# Substitutions in an antibody Fv against a bacterial ABM domain-containing protein

Target, a bacterial ABM domain-containing protein: MSQFTNIAFIRARSGKTEVLGQQLMSLIAPSRHEPGCLAYTIHQGRDEPNEWFIHEVWRSPEDLAAHLERPYVKAFLAQLPALMDGEIDMRAFQLIDLEPA

Starting Fv, with heavy (H:) and light (L:) chains each numbered sequentially: VH: EVQLVESGAEVKKPGSSVKVSCKASGGSIRHYIHSWVRQAPGQGLEWMGRIIAILGSRRYAQKFQGRVTITADESTSTAYMELSSLRSEDTAVYYCARRHFLSPDSNKEYWGQGTTVTVSS VL: QSALTQPASVSGSLGQSVTISCTGTSSDVRGYSEVSWYQQHPGKAPNLMIYDTNRPSGVSNRFSGSKSGNTASLTISGLQAEDEADYYCSSLGRNNVYVFGGGTKLTVL

This is the structural model for those sequences.
């Protein structure tokens, strides 16, 4: 059964790069403690430091849906207008891997 | 500003199916949770299920599992609820509701006007 | 499967405060679940009044929500005639399945 991969791109407003990074980092521990979370990492652009993305792997799309309804996630989303330029660019992927021998 | 317009009232016979539509007036339905809630005459609210189109995620209340199908059509900005094997107990007003889950306004929730479905022999 | 228990009715006089309780069974109302409150006037769609303990924009500050343990509460202060309605709590469980309480009819005397 394929795992559900989500990548969410977020661009910081001018002068908000480090504050956005701090808020993104605050999501790591609680997200990894959710039963459906298989991986959760935060990435900053090497050439464009105001660009960030979250790489997340979940057991199922339903587990990601539950994650997005959690109070701590909703609190983060409520802060974004002050921190973010534009909107979250969320993209879903499925894992493609070698078949077992 | 967002309006949800549901399809018109329907009268159905037992054993048949009904498909209620819910059209959104404001842009893509991709980043919304679309929920269906019914209310039988004189009764409370009963959650039926929901879809999140961008995730391909659907959940149904156990009571309706196997009889309900909830879908979304992004090209027409319309969500649908189909309930099969209708019984007289399915007579109710069927509401659609939606909430954006990725925007700063995720605490706002919009409801349709309700669709009356009457199941009688 | 969890259930949310509300009193069938409550009443209060104009200007008083009332509190409506919503108590869940133990396994589905822990810290992963939000409890929301809806107001419904006869013949109208429900209206969201409280999500978790927050008030949506446009909702009177006479409405407030709180929670403790398995119980969420809706408090309406300074009761007005238009507050007479049915009130429902709802919760999102771990499997992303919502449930409504049975509803509470508020009568304003």
């Amino acid at each position: 059964m394929s795992q559900f991969t989500n990548i969410a791109f977020i661009r910081a407003r001018s002068g908000k790069t480090e504050v956005l990074g701090q808020q993104l980092m605050s999501l790591i521990a609680p997200s990894r403690h959710e039963p459906g979370c298989l991986a959760y990492t935060i990435h900053q652009g090497r050439d464009e430091p105001n660009e960030w993305f979250i790489h997340e792997v979940w057991r199922s799309p339903e587990d990601l849906a539950a994650h997005l309804e959690r109070p701590y996630v909703k609190a983060f989303l409520a802060q974004l207008p002050a921190l973010m330029d534009g909107e979250i660019d969320m993209r879903a992927f499925q894992l493609i891997d070698l078949e077992p021998a | 500003e967002v309006q949800l317009v549901e399809s018109g009232a329907e009268v159905k016979k037992p054993g048949s199916s009904v498909k209620v539509s819910c059209k959104a007036s404001g842009g893509s339905i991709r980043h919304y949770i679309h929920s269906w809630v019914r209310q039988a005459p004189g009764q409370g609210l009963e959650w039926m299920g929901r879809i999140i189109a961008i995730l391909g995620s659907r959940r149904y209340a156990q009571k309706f599992q196997g009889r309900v199908t909830i879908t979304a059509d992004e090209s027409t900005s319309t969500a649908y609820m189909e309930l099969s094997s209708l019984r007289s107990e399915d007579t109710a007003v069927y509401y659609c509701a939606r909430r954006h889950f990725l925007s700063p306004d995720s605490n706002k929730e919009y409801w349709g006007q309700g669709t009356t479905v009457t199941v009688s022999s | 499967q969890s259930a949310l228990t509300q009193p069938a009715s409550v009443s209060g006089s104009l200007g008083q405060s009332v509190t409506i309780s919503c108590t869940g069974t133990s396994s589905d109302v822990r810290g992963y679940s939000e409890v929301s409150w809806y107001q419904q006037h006869p013949g109208k769609a429900p209206n969201l009044m409280i999500y978790d303990t927050n008030r949506p924009s446009g909702v009177s500050n006479r409405f407030s929500g709180s929670k403790s343990g398995n119980t969420a509460s809706l408090t309406i202060s300074g009761l007005q005639a238009e507050d007479e309605a049915d009130y429902y709590c709802s919760s999102l469980g771990r499997n992303n399945v919502y449930v409504f309480g049975g509803g509470t009819k508020l009568t304003v005397l």

All structures and effects on binding were computed by a predictive model, and none was measured.

## Design 1

With tyrosine in place of H:Arg99 and methionine in place of L:Asn96, predicted affinity fell. The arginine had formed a salt bridge with target Glu69, while the asparagine only grazed target Ala66. Losing the charge pair may have mattered, but no reliable pose emerged.

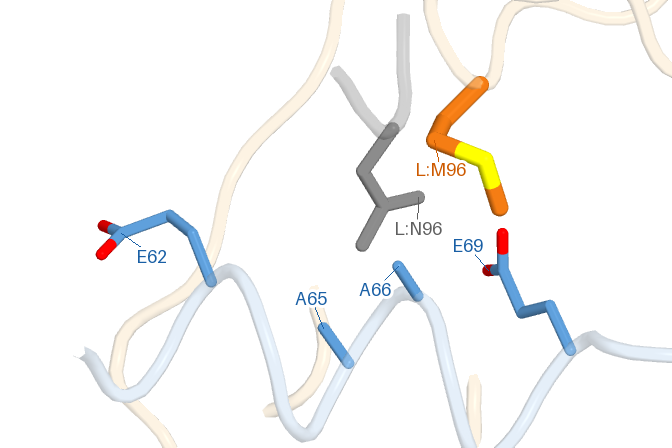
Methionine (orange) in place of L:Asn96 (gray), with target Glu62, Ala65, Ala66 and Glu69 (blue). Here and below, any dashes link polar atoms that lie close in one sampled model; a bond that most other predictions lack is treated as absent in the text.

## Design 2

The calculation disfavored tyrosine in place of H:Leu55, phenylalanine in place of H:Leu102 and aspartate in place of L:Asn96. H:Leu55 had rested against target Phe4, Leu64 and Ala65, and H:Leu102 against target Met90. Rings may fit these surfaces less well, although the variant could not be placed confidently.

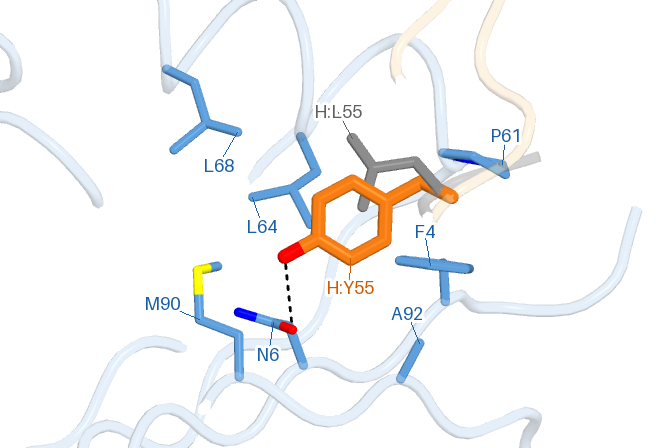
Tyrosine in place of H:Leu55, with target Phe4, Leu64 and Met90.

## Design 3

Aspartate in place of H:Arg99 and phenylalanine in place of H:Leu102 lowered predicted affinity. The pose was uncertain, but an acid would be expected to repel target Glu69, which the arginine had attracted.

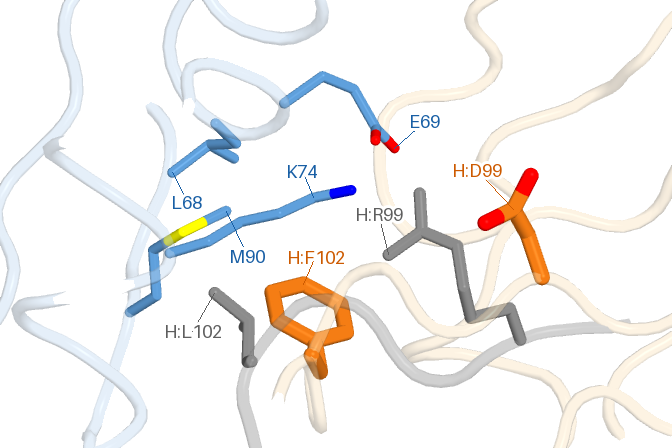
Aspartate at H:99 and phenylalanine at H:102, overlaid on the earlier pose, with target Leu68, Glu69, Lys74 and Met90.

## Design 4

Tryptophans in place of H:Ile54 and H:Leu55, with histidine in place of L:Leu92, left predicted affinity about level. H:Trp54 still met target Met90, H:Trp55 traded target Phe4 for Pro61, and the histidine replaced packing against target Glu69 with a hydrogen bond to its backbone. The starting Fv remained the current lead.

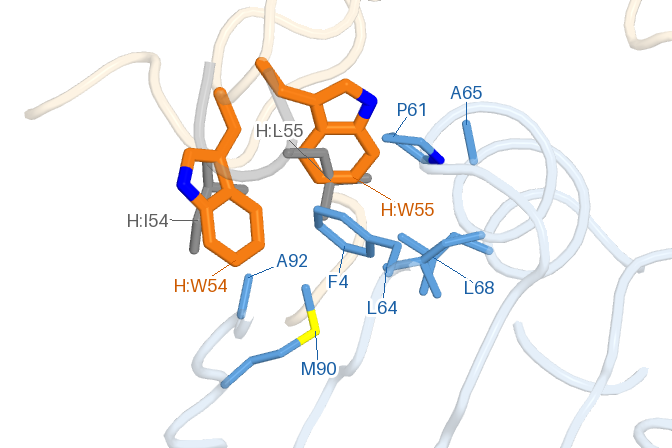
Tryptophans in place of H:Ile54 and H:Leu55, with target Phe4, Pro61 and Met90.

## Design 5

With lysine in place of H:Ile54 and leucine in place of H:Phe101, predicted affinity rose sharply, and this became the current lead. Leucine preserved the packing against target Leu68, whereas lysine only brushed target Met90. Elsewhere, H:Arg50 gained a salt bridge with target Glu69, and L:Glu34 no longer sat near that like charge. The smaller leucine may have let the interface settle, but neither substitution was tested alone.

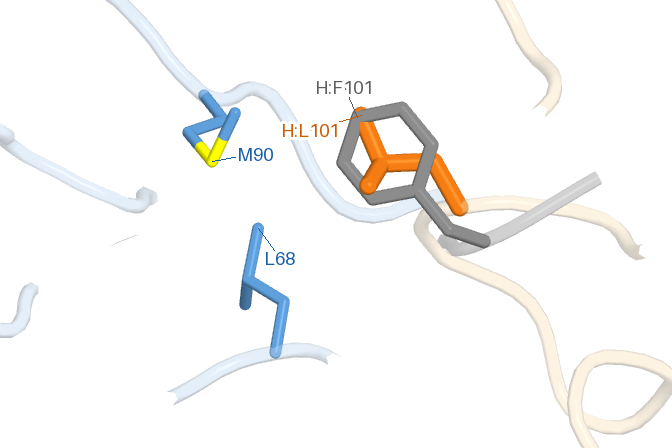
Leucine in place of H:Phe101, with target Leu68 and Met90.

## Design 6

Threonine in place of H:Ser57, glutamate in place of H:Pro104 and valine in place of L:Glu34 made little difference to predicted affinity and were dropped. Threonine gained packing against target Pro61 and Glu62, and position H:104 still met target Pro81. Valine lay against target Arg70 and Pro71 but gave up a hydrogen bond to the backbone of target Tyr72. With the H:Arg50 salt bridge also gone, gains and losses perhaps cancelled.

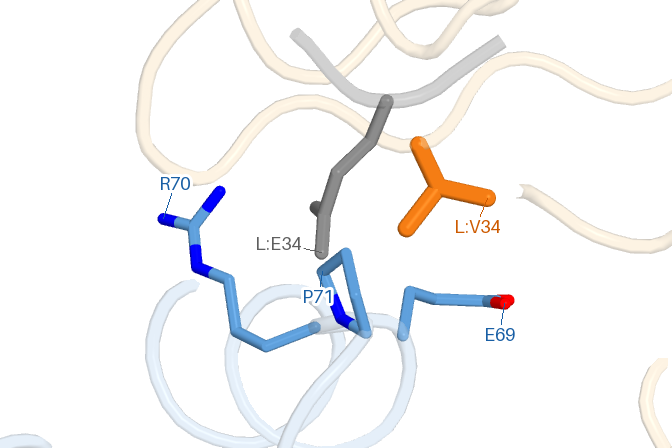
Valine in place of L:Glu34, the old binder overlaid on the new pose, with target Glu69, Arg70 and Pro71.

## Design 7

Glutamate in place of H:Arg58 and valine in place of L:Glu34 were favored by the calculation, and both entered the current lead. Position H:58 only skimmed target Glu62 before and after, while valine kept a nonpolar contact with target Pro71. The gain may have arisen elsewhere: despite the loss of the H:Arg50 salt bridge, H:Lys54 now hydrogen-bonded to the backbone of target Met90, and H:Leu55 regained target Phe4.

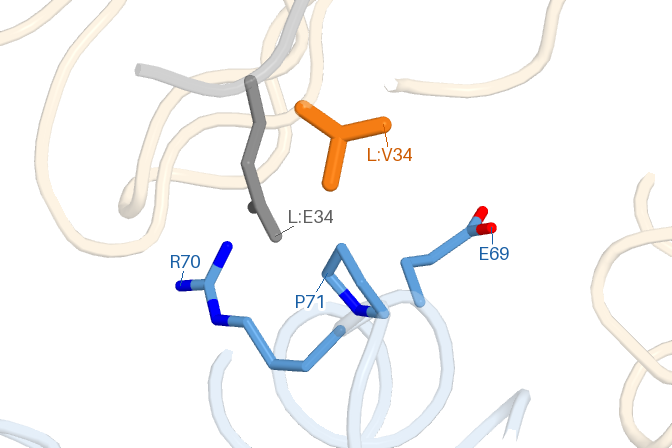
Valine in place of L:Glu34 beside target Glu69, Arg70 and Pro71, with the old binder overlaid on the new pose.

## Design 8

Proline in place of H:Arg50, glutamine in place of H:Leu102 and isoleucine in place of L:Val34 sent predicted affinity steeply down. Leucine had packed against target Leu68, but the polar glutamine made only glancing contacts along a hydrophobic surface. Although proline met target Glu62 and isoleucine reached target Glu69 and Arg70, the pose shifted and L:Tyr98 lost its hydrogen bond to target Glu69. Any of the three could have contributed.

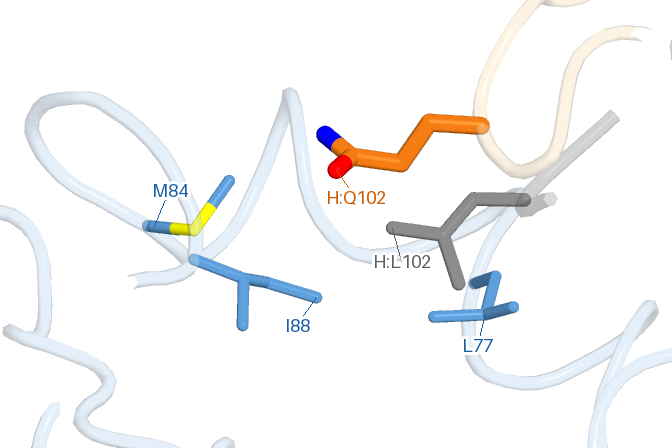
Glutamine in place of H:Leu102, the old binder overlaid on the new pose, with target Leu77, Met84 and Ile88.

## Design 9

With tyrosine in place of H:Arg59 and lysine in place of H:Pro104, predicted affinity held roughly steady, and the current lead stayed. The two positions lost their packing against target Glu62 and Ala78, respectively. New contacts, including H:Ile33 against target Glu69, may have compensated.

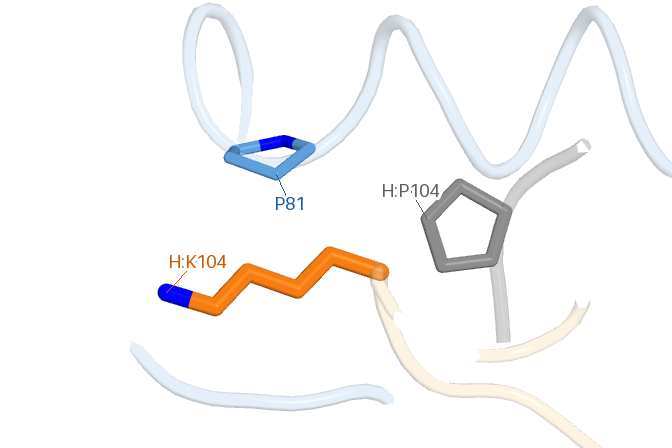
Lysine in place of H:Pro104, the old binder overlaid on the new pose, with target Pro81.

## Design 10

Aspartate in place of H:Ser57 and phenylalanine in place of H:Leu101 were strongly disfavored by the calculation. Serine had hydrogen-bonded to target Glu62, which aspartate would probably repel, and phenylalanine restored bulk where leucine had met target Leu68. Without a dependable pose, both explanations remained tentative.

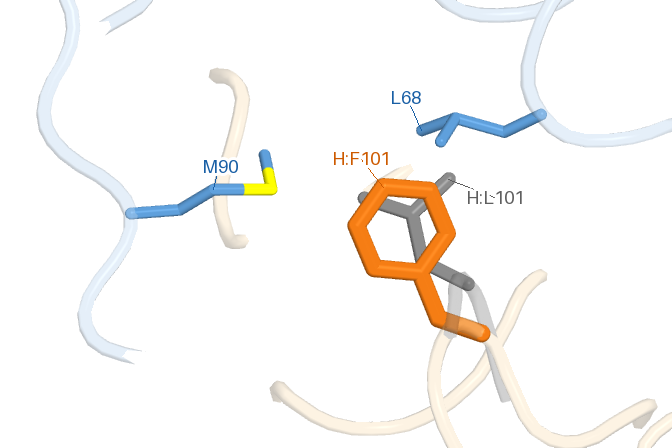
Phenylalanine in place of H:Leu101, with target Leu68 and Met90.

## Design 11

Glycine in place of H:Arg99, phenylalanine in place of L:Tyr32 and aspartate in place of L:Asn96 produced a large fall in predicted affinity. Target Glu69 lost both its salt bridge and its hydrogen bond from L:Tyr98, and now had an aspartate nearby. L:Tyr32 had engaged target His33, Glu34, Pro35 and Arg70, whereas phenylalanine held no lasting contact. The lost polar interactions plausibly added up.

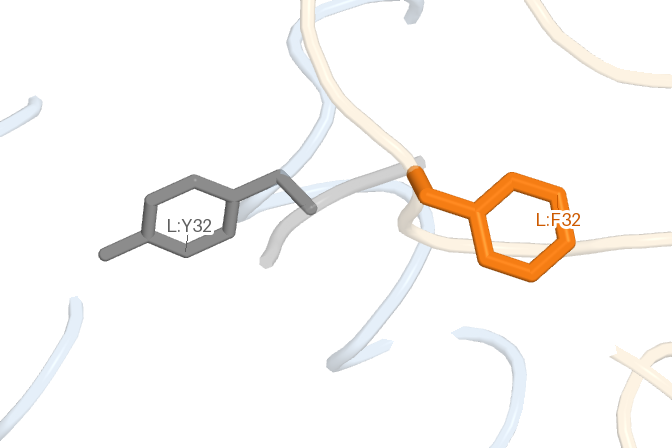
Phenylalanine in place of L:Tyr32, the old binder overlaid on the new pose, with no target residue near enough to draw.

## Design 12

With proline in place of L:Tyr32, serine in place of L:Asn95 and glycine in place of L:Asn96, predicted affinity declined. Proline retained only the packing against target Arg70. Since the asparagines had made little or no contact, losing the tyrosine's hydrogen bonds and reach seemed the likeliest cause.

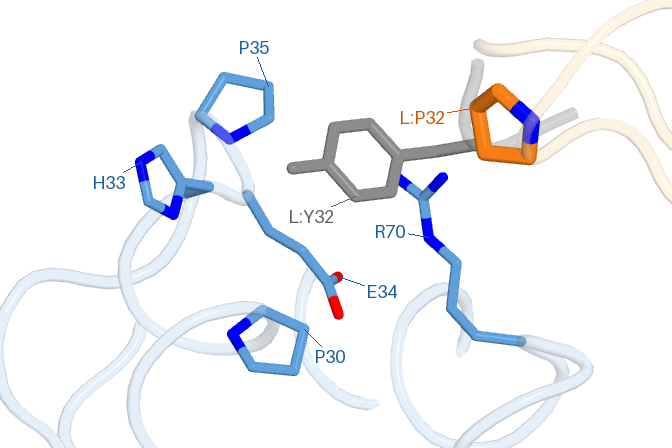
Proline in place of L:Tyr32, with target His33, Glu34, Pro35 and Arg70.

## Design 13

Glutamines in place of H:Pro104 and H:Asp105 were disfavored by the calculation. H:Gln104 extended its packing from target Ala78 to Leu77 and Pro81, and H:Gln105 reached target Lys74, so the local contacts did not explain the result. Losing proline's rigidity, or the bond from L:Tyr51 to the backbone of target Glu69, may have cost more.

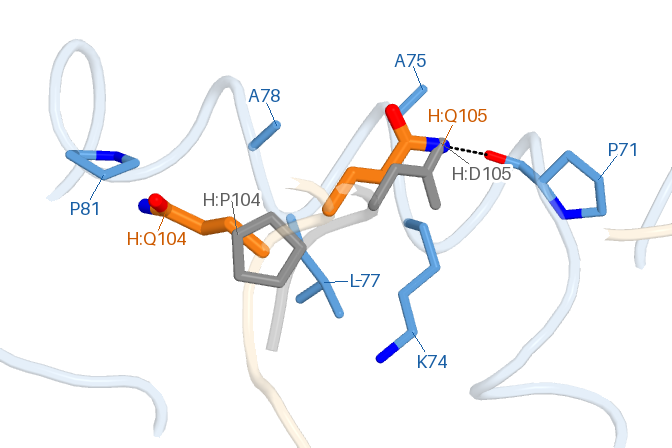
Glutamines in place of H:Pro104 and H:Asp105, with target Lys74, Leu77, Ala78 and Pro81.

## Design 14

Lysine in place of H:Arg99, isoleucine in place of L:Ser33 and serine in place of L:Arg94 raised predicted affinity, and all joined the current lead. Lysine kept the salt bridge with target Glu69 without arginine's close approach to target Lys74, probably easing repulsion. Isoleucine packed against target Arg70, which serine had only grazed, as L:Tyr32 let go of it. Position L:94 made no stable contact either way.

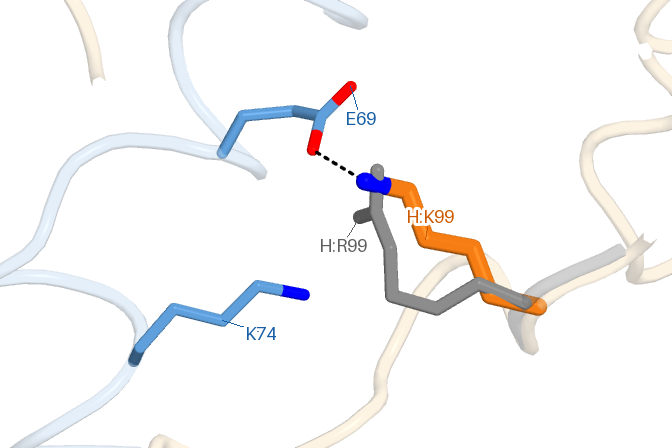
Lysine in place of H:Arg99, with target Glu69 and Lys74.

## Design 15

With leucine in place of H:Lys99, isoleucine in place of H:Leu102 and asparagine in place of L:Tyr51, predicted affinity fell. Isoleucine preserved the packing against target Leu68, Ile88 and Met90. The likelier cost lay at target Glu69, which lost both the lysine's salt bridge and the framework tyrosine's hydrogen bonds.

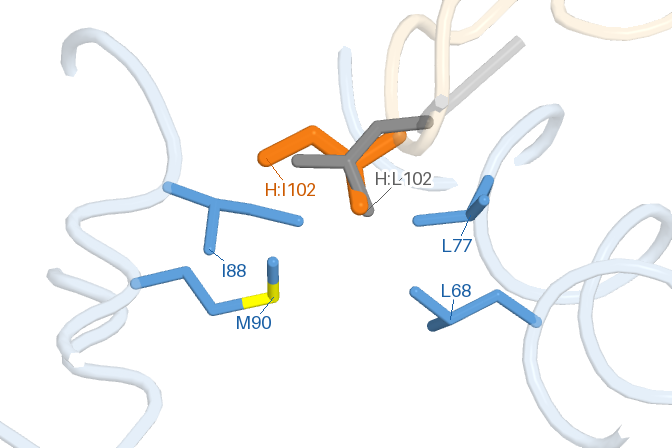
Isoleucine in place of H:Leu102, with target Leu68, Leu77, Ile88 and Met90.

## Design 16

Valine in place of H:Lys54 and threonine in place of H:Leu102 reduced predicted affinity. Valine lost the hydrogen bond to the backbone of target Met90, and threonine kept target Leu68 but lost Ile88 and Met90. Both side chains were probably too short to cover this patch.

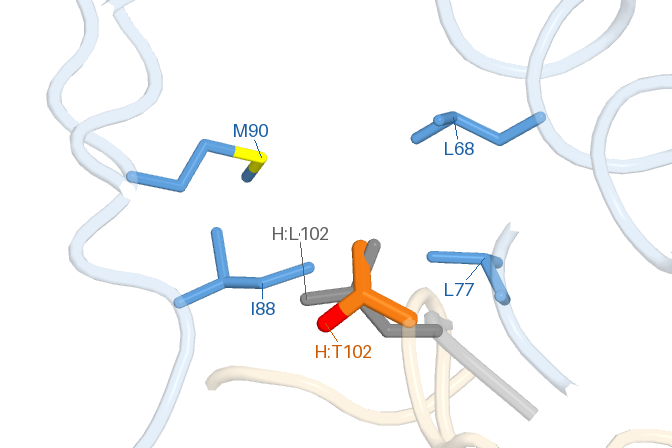
Threonine in place of H:Leu102, with target Leu68, Leu77, Ile88 and Met90.

## What the predictions favored

Design 14 was the best overall, with predicted affinity far above that of the starting Fv and a confidently modelled interface. It carried H:Lys54, H:Glu58, H:Lys99, H:Leu101, L:Ile33, L:Val34 and L:Ser94.

Final sequence: VH: EVQLVESGAEVKKPGSSVKVSCKASGGSIRHYIHSWVRQAPGQGLEWMGRIIAKLGSERYAQKFQGRVTITADESTSTAYMELSSLRSEDTAVYYCARKHLLSPDSNKEYWGQGTTVTVSS VL: QSALTQPASVSGSLGQSVTISCTGTSSDVRGYIVVSWYQQHPGKAPNLMIYDTNRPSGVSNRFSGSKSGNTASLTISGLQAEDEADYYCSSLGSNNVYVFGGGTKLTVL

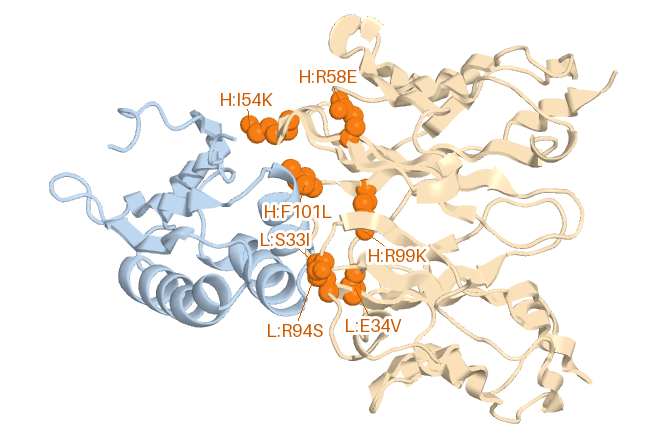
The final complex, with the target pale blue, the binder pale orange and the substituted side chains as orange spheres.

Because substitutions came in groups, the preferences at single positions are inferences. At the target's helical Glu69, the predictions favored a positive partner, H:Lys99, that stayed clear of target Lys74, supported by hydrogen bonds from L:Tyr51 and L:Tyr98. Leucines at H:101 and H:102 suited the hydrophobic patch of target Leu68, Ile88 and Met90, flanked by a long hydrogen-bond donor at H:54 and by H:Leu55 against target Phe4 and Ala65. A small neutral hydroxyl side chain at H:57 suited target Glu62, and nonpolar residues at L:33 and L:34 were accommodated near target Arg70 and Pro71.

The predictions disfavored designs that removed the positive charge at H:99, put an acid at H:57, restored the ring at H:101, made H:102 polar or aromatic, or replaced L:Tyr32 or L:Tyr51.